A phenylalanine on a helix, flanked by nonpolar and acidic neighbours, marks this site on a bacterial DNA polymerase subunit beta. The binder is a nanobody. Every structure and binding outcome here is computed, and none is measured.

Target sequence: MWKRNGLGEKEMKRQEIIRKILENEKNIRDLGVETLFLFGSAVRGDLLPESDIDILVSFAVPADYRKYINLKFFLEEILDRPVDLVMESALKPRIRKKVESEMIRVA

Starting nanobody: QVQLQESGGGTVQPGGSLKLSCSAAPEFTSSSYVMGWFRQAPGQEREFVAGIGKSGRFAYYADSVKGRFTISRDNAMNAVYLQMNSVKAEDTAVYYCAALRKLGSLNDPEKYDYWGQGTQVTVSS

Numbering is sequential along each chain, not an antibody scheme. All mutations are in the binder, and each mutant is compared with the template, the best design so far.

Problem: Would dropping G53->F from the panel mean missing a better binder?

Solution: No, predicted binding declines sharply. G53 in CDR2 only grazes target E77, and the mutant has no reliable pose. There may be too little room for a ring, or the loop may need glycine's flexibility.

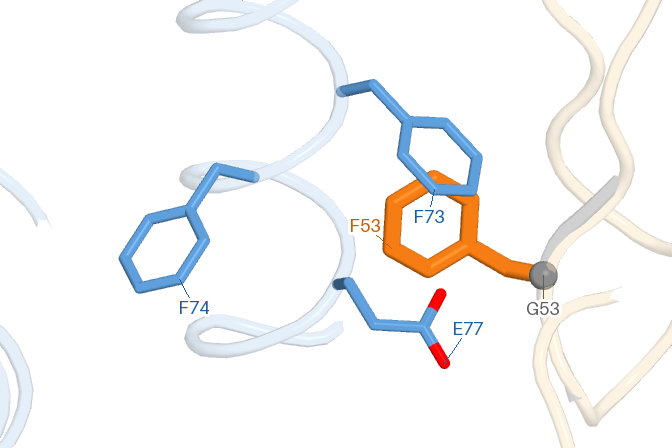
G53->F is overlaid on the template's pose near target F73, F74 and E77, with the old residue gray, the new orange and the target blue. Dashes in these pictures mark polar contacts in a single prediction; only those that persist from model to model count as bonds in the text.

Problem: What are F58->Y and L106->R likely to do to binding?

Solution: Likely diminish it greatly, with no dependable pose predicted. F58 in CDR2 lies against target E76, D80, R81 and P82, while L106 in CDR3 covers target F73. Burying a charge beside that ring seems costlier than adding a hydroxyl, but the effects are not separated.

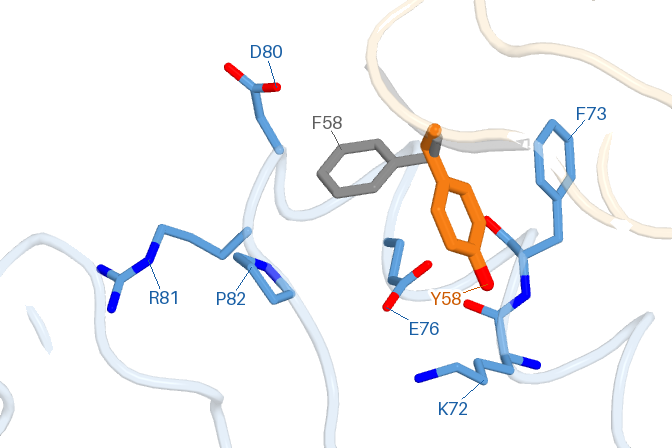
F58->Y is overlaid near target E76, D80, R81 and P82.

Problem: Is the effect of I52->F with R57->K on affinity positive, negative, or null?

Solution: Positive, by prediction, and this mutant becomes the template. In CDR2, neither residue at 52 makes a steady contact. K57 keeps the salt bridge to target D80 but lacks arginine's hydrogen bond to its backbone. These contacts do not explain the gain.

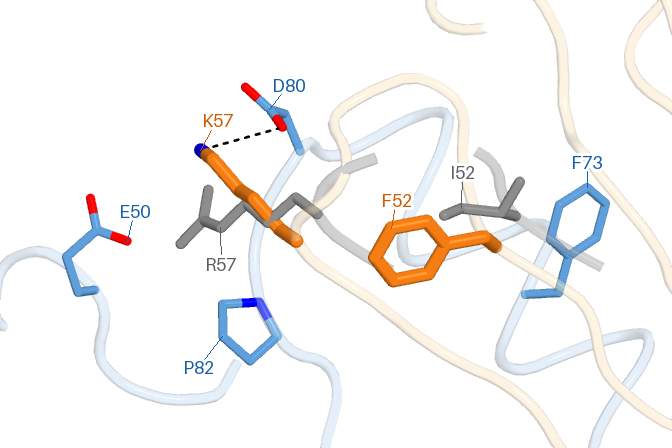
R57->K and I52->F appear with target E50, F73, D80 and P82.

Problem: Would skipping S55->E with K57->D mean missing a better binder?

Solution: No, modelled binding falls steeply and the pose becomes uncertain. Binder S55 sits beside target D80, and binder K57 pairs with it. Acids at these positions probably replace attraction with repulsion.

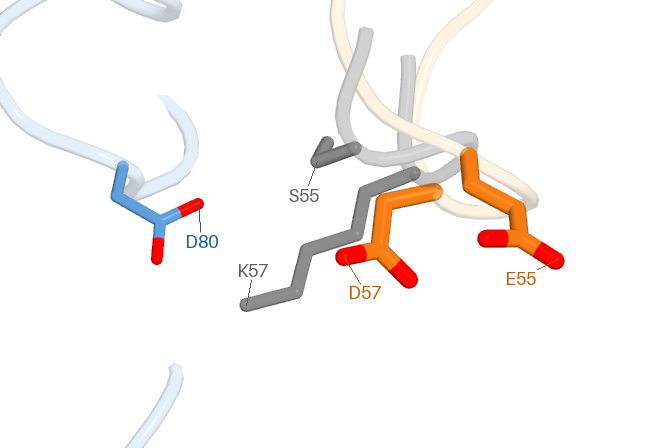
K57->D and S55->E are overlaid beside target D80.

Problem: How are K54->N and L103->A likely to affect binding?

Solution: They are predicted to weaken it greatly, leaving no convincing pose. K54 in CDR2 bonds to target E77 through its backbone, as asparagine could too. L103 in CDR3 rests on target F73, F74 and E77, so shrinking it to alanine is the likelier cause.

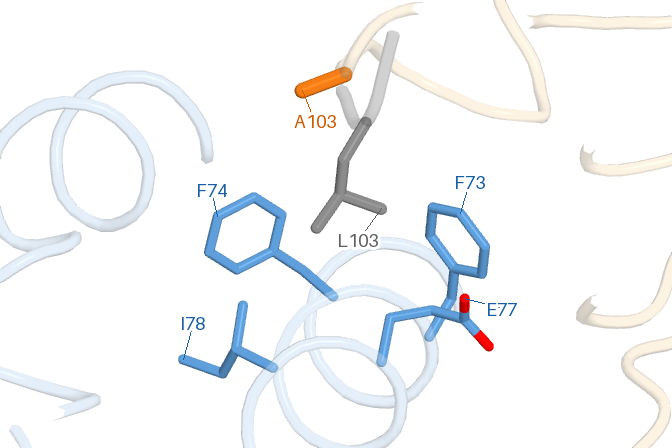
L103->A is overlaid near target F73, F74, E77 and I78.

Problem: Is the effect of G53->D with L106->F positive, negative, or null?

Solution: Strongly negative in the prediction, with no settled pose. Aspartate may be repelled by target E77, and phenylalanine may not fit where leucine meets target F73. Either could suffice.

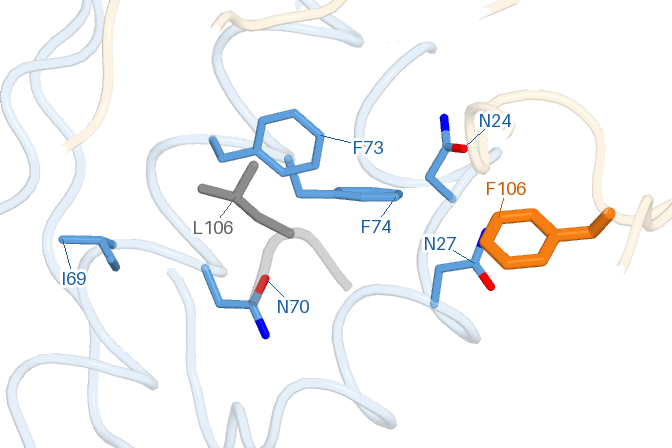
L106->F is overlaid near target I69, N70, F73 and F74.

Problem: Would leaving out Y60->N with L103->F cost us a better binder?

Solution: No, expected binding is far weaker, and the binder cannot be placed reliably. Y60 in CDR2 touches target F73 and hydrogen-bonds to target E76, a span probably beyond asparagine. A rigid ring may also crowd the space that binder L103 fills.

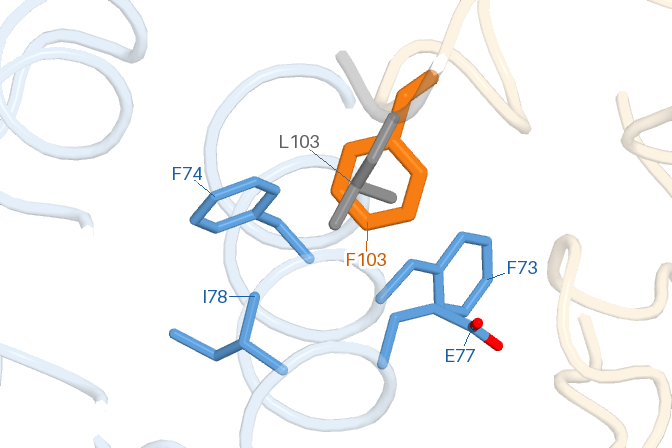
L103->F appears with target F73, F74, E77 and I78.

Problem: What is F58->R likely to do to binding?

Solution: Diminish it greatly, the prediction says. Arginine forms a salt bridge with target D80 but leaves target P82, and the pose shifts. Binder S55 gains bonds to target E77, and binder E110 pairs with target R66. However, binder Y60 loses its bond to target E76, and framework Y61 and D63 let go of target Y65. Here the gains apparently fail to cover the losses.

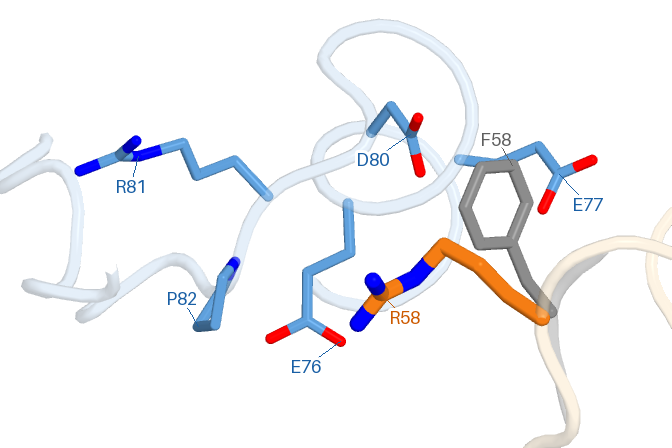
F58->R appears near target E76, D80 and R81, with the old binder laid onto the new pose.

Problem: Is the effect of F58->L with L106->D positive, negative, or null?

Solution: Very negative for computed affinity, and no clear pose emerges. Leucine offers less surface to the target loop around R81, while aspartate puts a charge against target F73, where shedding water is probably expensive.

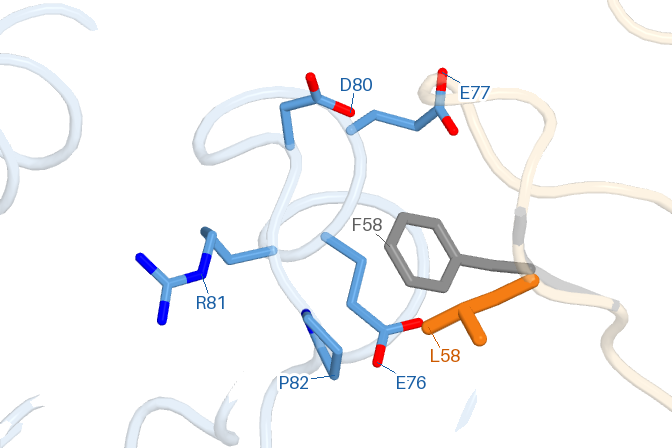
F58->L is overlaid near target E76, D80, R81 and P82.

Problem: Would dropping S105->T mean missing a better binder?

Solution: No, it is predicted to bind about the same, so the template stays. S105 in CDR3 hydrogen-bonds to target N70, whereas threonine only brushes target L31 and N70. That bond seems to contribute little.

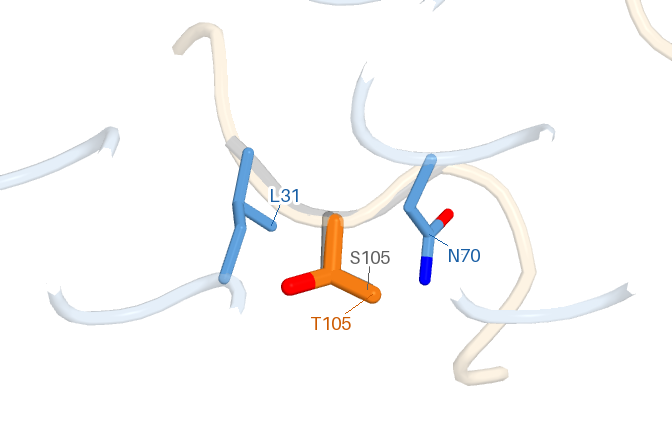
S105->T appears with target L31 and N70.

Problem: What are G53->Y and L100->D likely to do to binding?

Solution: Reduce it greatly, as modelled. Tyrosine reaches target F73, F74 and E77 and bonds to the F74 backbone, but the pose moves. Despite new bonds from binder S55 and Y60 to target E77, binder V34, K54 and F58 lose contacts with target F73, E77 and E76, respectively. CDR3 position 100 has no steady contact either way, though its new charge could disturb the loop.

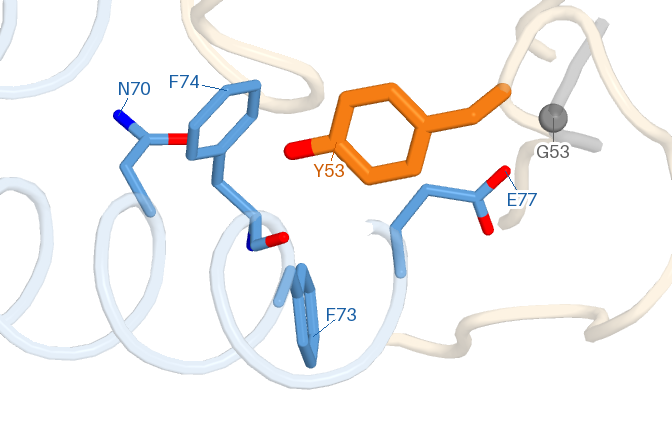
G53->Y appears near target F73, F74 and E77, with the old binder laid onto the new pose.

Problem: Is the effect of F58->R with N107->L positive, negative, or null?

Solution: Positive for predicted affinity, and both mutations join the template. In CDR3, N107 hydrogen-bonds to target R66 and N70. Leucine instead nestles against target R66, I69 and F73, with a backbone bond to N70. Binder R58 lies along target E76, D80 and R81. Binder S55 and Y60 gain bonds to target E77, while binder V34, Y60 and Y61 lose contacts with target F73, E76 and Y65, respectively.

Since F58->R alone fares far worse on the same template, N107->L makes the difference in this pairing, plausibly by burying nonpolar surface.

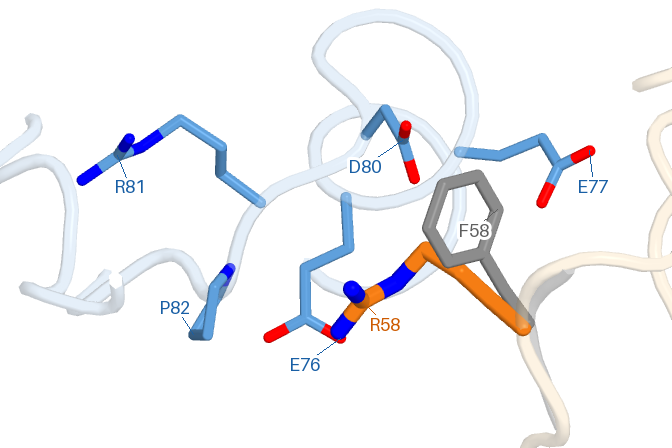
F58->R appears near target E76, E77, D80 and R81, with the old binder laid onto the new pose.

Problem: Would passing over K57->R with L107->F mean missing a better binder?

Solution: No, predicted binding drops heavily. Binder position 57 keeps its salt bridge to target D80. Binder F107 still meets target I69 and F73 but no longer R66. Leucine's shape may fit better, though this modest change hardly explains so large a fall, and neither mutation is isolated.

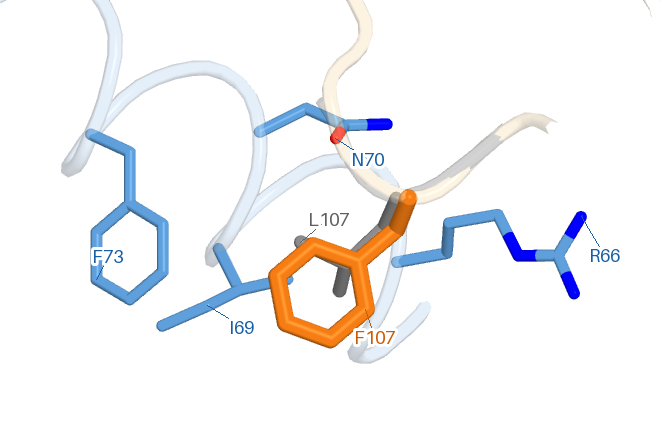
L107->F appears with target R66, I69, N70 and F73.

Problem: What is F52->I likely to do to binding?

Solution: Enhance it, by prediction, so this reversion enters the template. Isoleucine itself only skims target F73, but binder V34 and R58 now press on that ring, and R58 bonds to the backbone of target E76. Binder S55 and Y60 give up their bonds to target E77. The smaller side chain may let its neighbours close around the ring.

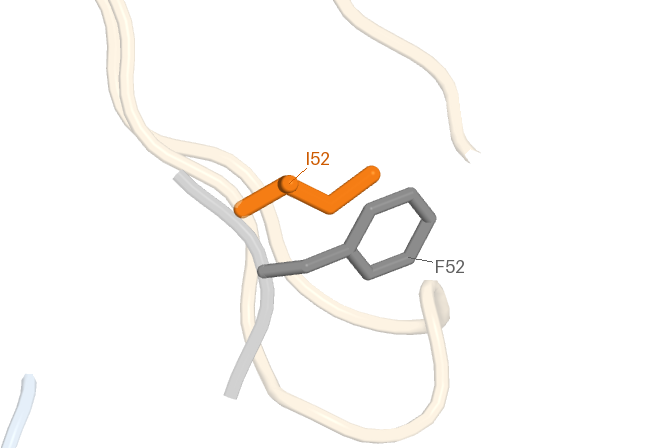
F52->I is shown with no target residue close enough to draw.

Problem: Is the effect of G53->P with K102->S positive, negative, or null?

Solution: Strongly negative, as computed. Proline leans on target F73 and E77, but binder R58 and Y60 come off that ring, and serine removes the salt bridge from CDR3 K102 to target D30. Either loss could matter. New contacts from binder S55 to target E77 and binder L107 to target Y65 evidently do not compensate.

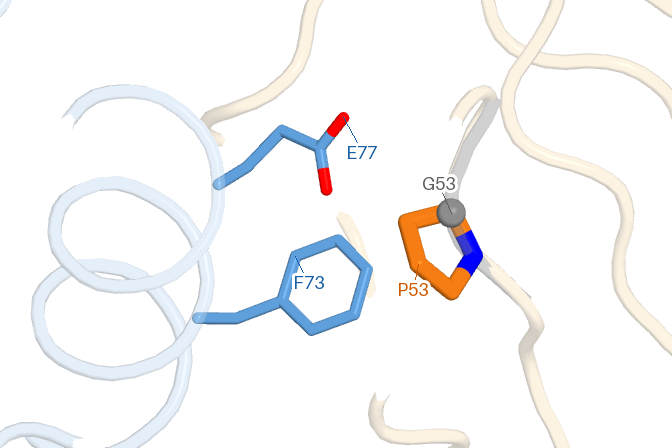
G53->P appears with target F73 and E77.

Problem: Would dropping D108->R mean missing a better binder?

Solution: No, predicted binding is much weaker. D108 in CDR3 forms a salt bridge with target R66 and a hydrogen bond with target N70. Arginine loses both, probably because like charges repel, and binder Y60 also slips off target F73.

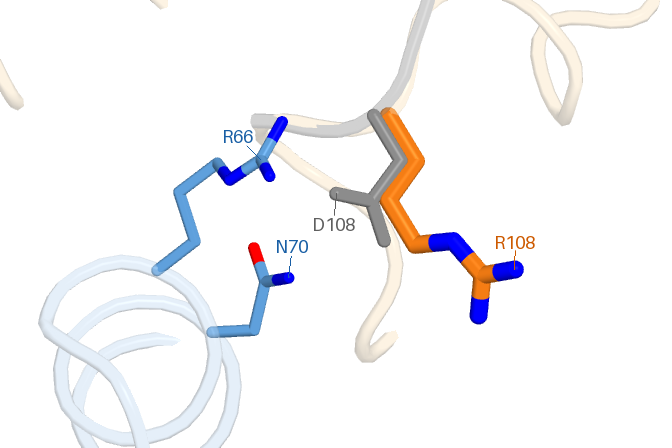
D108->R appears with target R66 and N70.

The best design overall carries R57->K, F58->R and N107->L. It has a confidently modelled interface and is predicted to bind far better than the start.

Final nanobody: QVQLQESGGGTVQPGGSLKLSCSAAPEFTSSSYVMGWFRQAPGQEREFVAGIGKSGKRAYYADSVKGRFTISRDNAMNAVYLQMNSVKAEDTAVYYCAALRKLGSLLDPEKYDYWGQGTQVTVSS

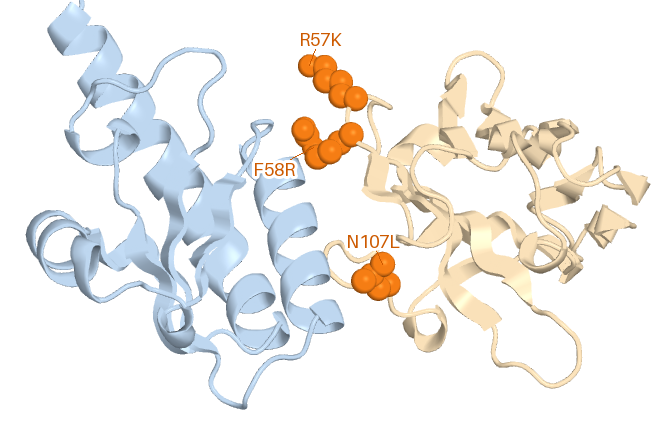
The whole final complex shows the target in pale blue, the binder in pale orange and side chains that differ from the start as orange spheres.

The predictions favor a nonpolar centre, with binder V34, Y60 and L106 around target F73, binder L103 on target F74, and binder L107 against target I69 and R66. Backbone bonds tie binder K54 to target E77, and binder L106 and L107 to target N70.

Around that centre they favor complementary charges: binder K57 for target D80, binder K102 for target D30, and binder D108 for target R66. Binder R58 pairs with target E77 and D80, but is favored only alongside binder L107.

On the binder, they also favor keeping G53 and, in the final setting, I52, while position 105 accepts serine or threonine. They argue against arginine at 108 and, less directly because the evidence comes from double mutants, against acids at 53, 55 or 57, charges at 106, shrinking 60 or 103, and rings in place of the leucines at 103, 106 and 107.